# Editing a nanobody against a Flavobacterium protein

A leucine on a target loop, met by aromatic and aliphatic side chains of the starting nanobody, marks this site on a carboxypeptidase regulatory-like domain-containing protein from Flavobacterium. All structures here are computed, so every binding effect is a prediction rather than a measurement.

Target: MKNILICISFLLVLVSCEKENVQSGIQTKVSGTLTNYLGAPIVNAKVKIGEFKNRFVSDGGSTDYFSKYIDSTYTNSLGEYEITFTTTGEGSSYRVIIENSPTDQSYYGLNDSVEIKNLGDSFVFNSIQFIKLYPCDVTINMNSISILPISIYHKTTRQLRNPEIISNTMFLKRIYITNNEIQKLTFQRIKPNGKYQQAVFTFPASNSELLTTQNITLNESDFIDL

Starting nanobody: QVQLVESGGGLVQAGGSLRLSCAASESLSGIQFVGWFRQAPGPEREFVATINVATGLAYYRNSVKGRFTISRDNAKNTVYLQMNNMKPEDTAVYYCAAKPKNTYTKGGAYRYWGQGTQVTVSS

Backbone model:
Amino acid sequence: MKNILICISFLLVLVSCEKENVQSGIQTKVSGTLTNYLGAPIVNAKVKIGEFKNRFVSDGGSTDYFSKYIDSTYTNSLGEYEITFTTTGEGSSYRVIIENSPTDQSYYGLNDSVEIKNLGDSFVFNSIQFIKLYPCDVTINMNSISILPISIYHKTTRQLRNPEIISNTMFLKRIYITNNEIQKLTFQRIKPNGKYQQAVFTFPASNSELLTTQNITLNESDFIDL
Amino acid sequence: QVQLVESGGGLVQAGGSLRLSCAASESLSGIQFVGWFRQAPGPEREFVATINVATGLAYYRNSVKGRFTISRDNAKNTVYLQMNNMKPEDTAVYYCAAKPKNTYTKGGAYRYWGQGTQVTVSS
């Protein structure tokens, strides 16, 4: 009788493979100074603490995905910020996320997001450089898309929290692209069964101050389960 | 350790000109930017202008563009602020500051500050 219960306990431990959450209640002070590539302070920029969760992916690895914002602050007239946050017990990692000025999407910091190491200590994160961005209008044609809504992600364009594509009609999105790397535009949706799907498109960099354009078509076959 | 000394402050009539100097105690080879900030009566210093000491590329607060010019003389380890067409709202203590060449752990801030020079623009 006792030996059977011991074997069952060992089997249950072997089934539990998820990455552990960070303990609740850990306080961390995050600080830094933000300047643009020309050396001017970035004033009144929003600095956010993002909570991320971890899950296994089909290739036997794992990935982090966004859960929620924990807290935020603004830089002062010298570009300085300081924020203290407390871990929730629900996240596996935490990041500093710097939002560009709401009125000017012409620049992107090369290091505007970083994982916070040494939770429970002080952590310093400075933006050392912003890069120039260029406007690009993307026409998104919907070819018999059955699952809505769809969220759009582009690395150097401000992410809206709510899904933007809510109908099966053509959608126009202004994005801000770099001159130094292949651009990636990601579409994400949730199937009725709760499973996430993603479609990814790529296109060239640009250094044109004039508006450039891209044209893509979303098909059901472009979406891959995560 | 870089020490900065401002000079050239004083009283000027509206529409007049002043030239501020910022002399560094040593070579600016470890410095990326030298900039000017100002503090009027009120809670915070505000950015005025900055110059990349290696390239000479300058950047200005919008309200001073076309009136103020920042320049450098690397042989003298000195940065200048030429202030033309001055207005009463330019009245402040002006600070010179130096931003060291950056790393993630050390950079990002103007670390070295002068003690300031008073500029007063009378109407």

Numbering runs sequentially along each chain, not by an antibody scheme.

## Round 1: Y104V and Y110S

In the binder's CDR3, Y104 rests against target I128, and Y110 hydrogen-bonds to the backbone of target G39. The modeled complex suggests that the pair tightens binding over the start, and both edits are kept.

The pose shifts. V104 meets target F123 and F125, while S110 sits against target G32, hydrogen-bonding to T33 and, through its backbone, N126. Binder T103 gains a backbone pairing with N126. Smaller side chains may let CDR3 settle along the target's strands, though neither edit can be credited alone.

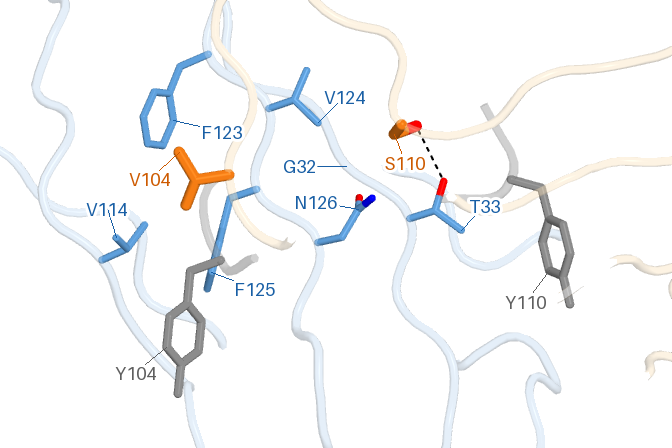
Y104V and Y110S near target T33, F123, F125 and N126, with the old binder overlaid on the new pose, old side chains gray, new ones orange and target residues blue. In every panel, a dashed line is a polar contact in that particular model; the discussion ignores those that don't recur across predictions.

## Round 2: G107S

G107 in CDR3 pairs backbone to backbone with target S122. Per the model, binding moves neither up nor down relative to the best design so far, and glycine stays. Serine only grazes S122, so that hydrogen bond seems dispensable.

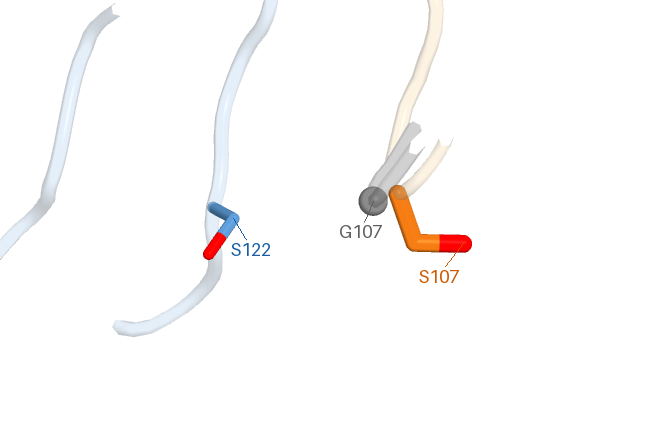
G107S beside target S122.

## Round 3: Y59L

Y59 in CDR2 lies against target L38 and A40. According to the prediction, the variant binds far worse than the best design so far, and it is dropped. Leucine touches the same residues, so the contacts do not explain the loss; the broad ring may cover this loop better.

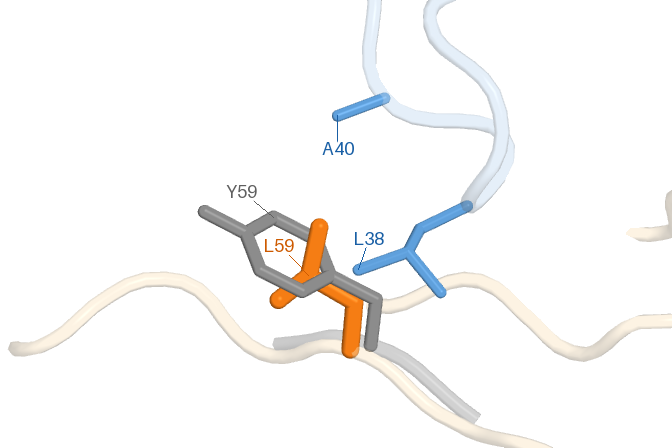
Y59L beside target L38 and A40.

## Round 4: P100E and R111F

In CDR3, P100 grazes target N126, while R111 touches target T33, hydrogen-bonds to the L78 backbone and forms a salt bridge with E80. Modeling suggests that the pair loosens binding greatly, and neither edit stays. No reliable pose emerges. Phenylalanine cannot supply arginine's polar bonds, and losing proline may also relax the loop.

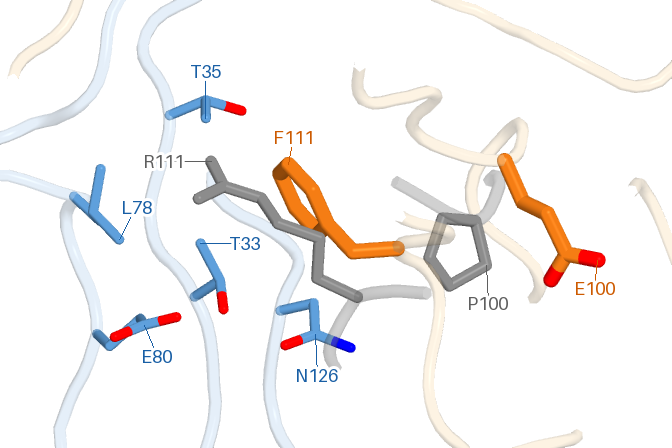
P100E and R111F near target T33, L78, E80 and N126.

## Round 5: F33R and N102G

F33 in CDR1 covers target L38 and G39, and N102 in CDR3 brushes target N126. Predicted binding falls sharply, so both edits are discarded. The model cannot place the variant with confidence. A charge against the nonpolar loop may be costly, as may glycine's flexibility.

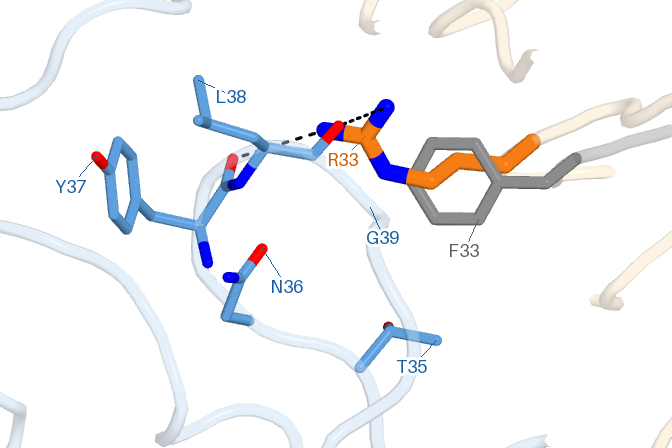
F33R near target Y37, L38 and G39.

## Round 6: T50K

T50 in CDR2 sits against target G39. The variant is predicted to bind far worse than the best design so far, and threonine remains. The pose is uncertain, but a long, charged lysine probably fits poorly so close to the target's backbone.

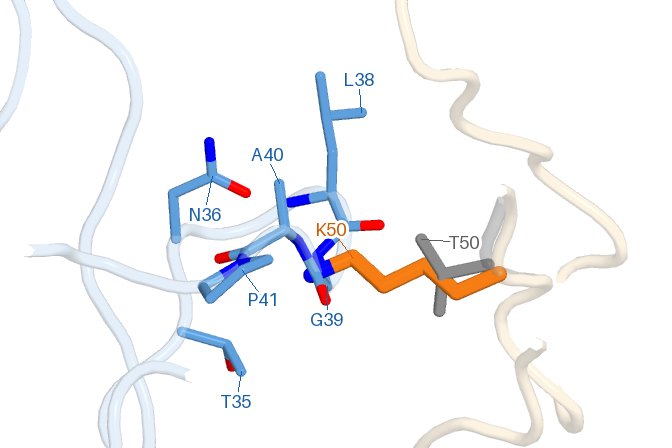
T50K overlaid on the earlier pose, near target L38, G39 and A40.

## Round 7: G108D and R111E

In CDR3, G108 lightly touches target V124, while R111 engages target T33, L78 and E80. The model suggests that these edits greatly weaken binding, and they are set aside. No dependable pose results. Glutamate would plausibly repel E80, although the added aspartate may share the blame.

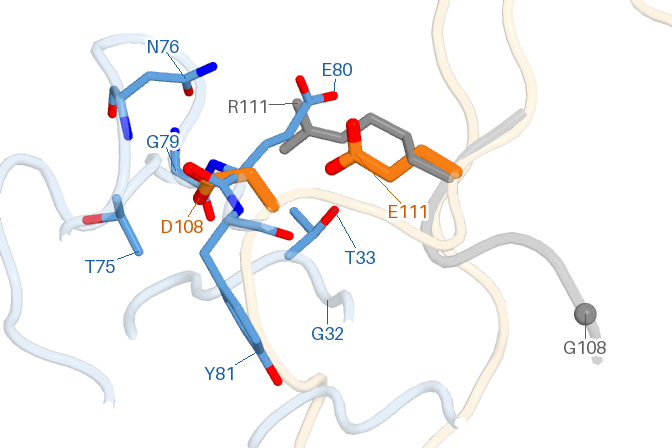
G108D and R111E overlaid on the earlier pose, near target T33 and E80.

## Round 8: F33N

Binder F33 lies over target L38 and G39. Per the model, binding stays about level with the best design so far, which keeps phenylalanine. Asparagine only skims those residues, and framework W113 loses a hydrogen bond to target E80. The ring appears inessential at this stage.

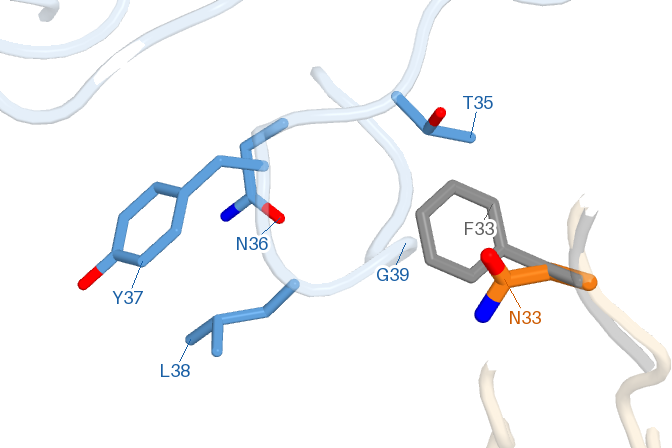
F33N beside target L38 and G39.

## Round 9: K99L

K99 in CDR3 touches target T33, T35 and N126, hydrogen-bonding to T35 and the T33 backbone. According to the prediction, K99L binds better than the best design so far, and it is carried forward.

Leucine gives up those bonds, stays against T33 and N126, and reaches target I128, which binder F33 now meets too. A hydrophobic cluster, formed without the cost of stripping water from a charge, likely outweighs the lost bonds.

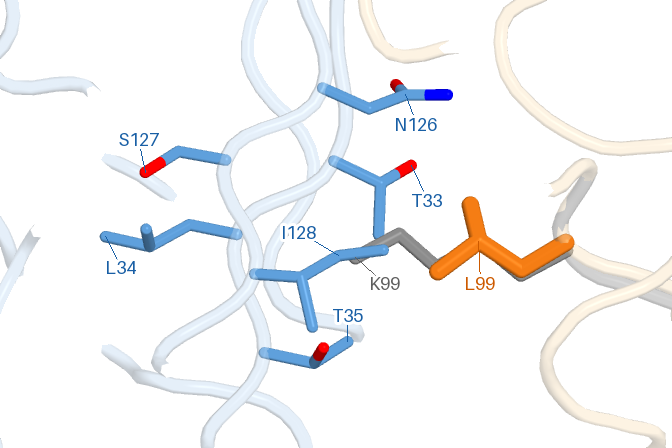
K99L among target T33, T35, N126 and I128.

## Round 10: T50N and R111L

Binder T50 contacts target G39, and binder R111 bonds to target L78 and E80. Modeling suggests much looser binding than with the K99L design, so the pair is dropped. Its placement is unresolved. Leucine cannot form the salt bridge, and asparagine may fit G39 less well than threonine.

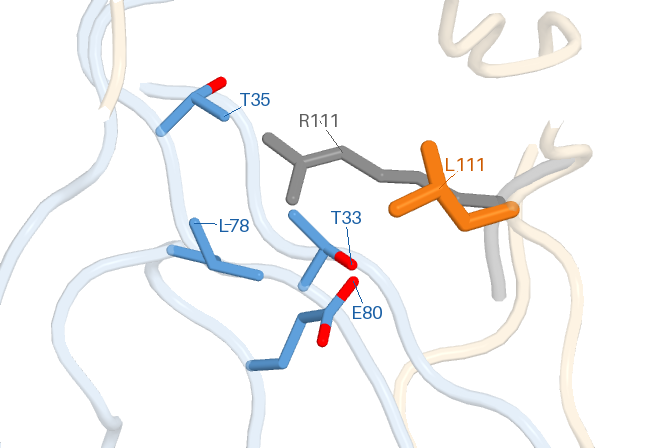
R111L overlaid on the earlier pose, near target L78 and E80.

## Round 11: K106R

K106 in CDR3 leans on target N118. Computed binding moves neither up nor down, and lysine stays. Arginine keeps the contact and adds a hydrogen bond to N118, which may merely replace one with water.

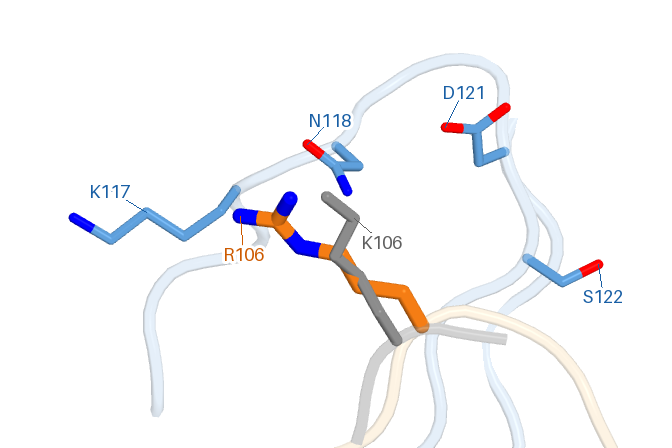
K106R near target N118 and D121.

## Round 12: A58T and S110Y

A58 in CDR2 has no lasting target contact, while binder S110 nestles against target G32 and bonds to T33 and N126. The variant is predicted to bind far worse than the best design so far and is discarded. It finds no convincing pose. Tyrosine occupies position 110 in the starting design, but the shifted interface may leave it no room; A58T could also contribute.

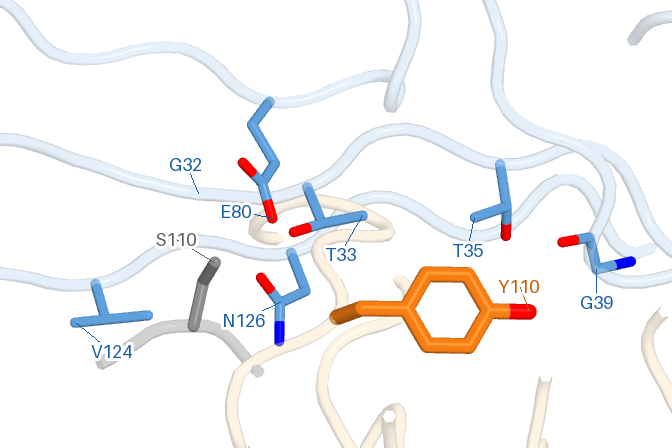
S110Y overlaid on the earlier pose, near target G32, T33 and N126.

## Round 13: F33L and R111Y

Binder F33 now touches target Y37, L38, G39 and I128, while binder R111 holds target L78 and E80. The model suggests that the pair loosens binding markedly, and neither edit is kept. The new contacts cannot be read reliably. Since asparagine is tolerated at position 33 in round 8, losing arginine is the likelier cause, though that round predates the I128 contact.

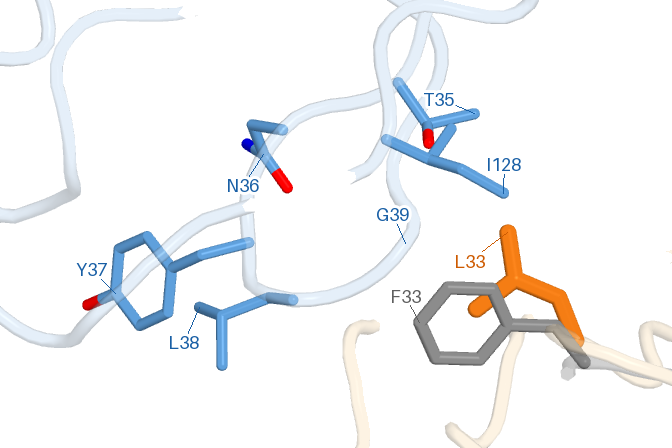
F33L near target Y37, L38, G39 and I128.

## Round 14: P100I and R111L

Binder P100 brushes target N126 and I128, and binder R111 bonds to target L78 and E80. Per the model, binding drops steeply, and both edits are rejected. No trustworthy pose is found. The missing salt bridge is again a plausible cause, inseparable here from the proline's loss.

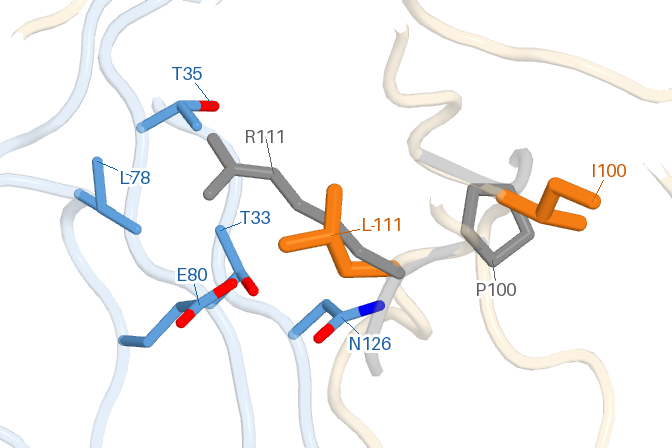
P100I and R111L overlaid on the earlier pose, near target L78, E80 and N126.

## Round 15: V104L and S110E

Binder V104 rests on target F123 and F125, and binder S110 meets target G32, T33 and N126. According to the prediction, this variant binds worse than the best design so far, and it is not kept.

Leucine adds target V114, glutamate hydrogen-bonds to target S31, and binder K106 trades target N118 for a salt bridge with D121. However, binder L99 exchanges target I128 for T35, and framework R45 loses its backbone bond to target S77. The larger side chains may gain local contacts by unsettling the wider fit.

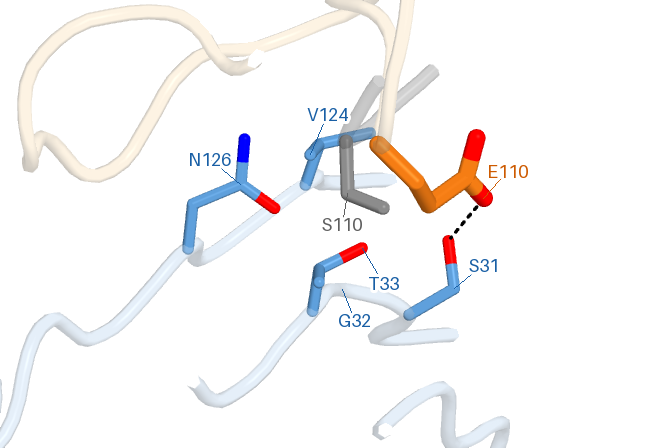
S110E near target S31, G32, T33 and N126.

## Round 16: F33Y and S110W

Binder F33 contacts the target's Y37–G39 stretch and I128, while binder S110 fits against target G32, T33 and N126. Modeling suggests far weaker binding, and the pair is dropped. The pose is unsettled. Tryptophan probably crowds the serine's space, though the added hydroxyl at position 33 may matter too.

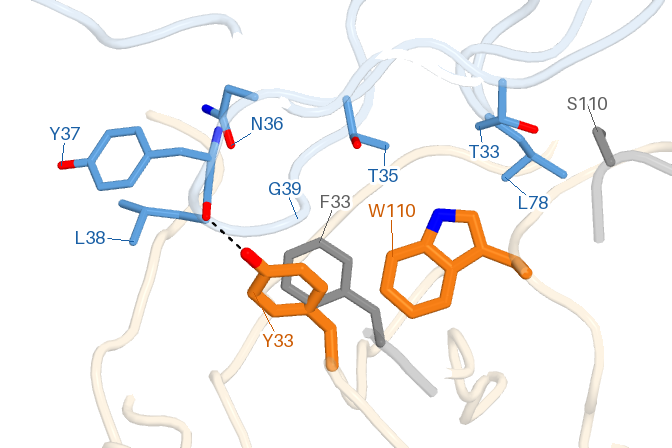
F33Y and S110W near target T33, Y37, L38 and G39.

## The design with K99L, Y104V and Y110S

The best design overall comes from round 9: QVQLVESGGGLVQAGGSLRLSCAASESLSGIQFVGWFRQAPGPEREFVATINVATGLAYYRNSVKGRFTISRDNAKNTVYLQMNNMKPEDTAVYYCAALPKNTVTKGGASRYWGQGTQVTVSS

It is predicted to bind far better than the start, with moderate confidence in the modeled interface.

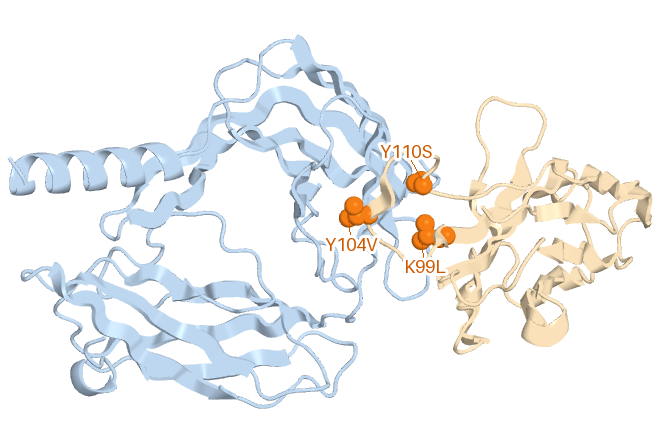
The final complex, with the target pale blue, the binder pale orange and the side chains of K99L, Y104V and Y110S as orange spheres.

The predictions favor a CDR3 lying along the target's strands, with binder T103, T105 and G107 pairing with the backbones of target N126, V124 and S122. They favor leucine at binder position 99 beside target I128 and, as a pair, valine at 104 on target F123 and F125 with a small, polar serine at 110.

At the target's L38 loop, they favor keeping the binder's aromatic Y59 and compact T50, while framework F37, F47 and W113 cover target P41 and L78. Binder R111 is best kept opposite target E80: every variant lacking it is predicted to bind far worse, although each carries a second edit. Binder positions 33, 106 and 107 each tolerate a substitution without gain. The predictions argue against lysine at 50, leucine at 59 and, on the evidence of paired edits, bulky or acidic side chains at 110.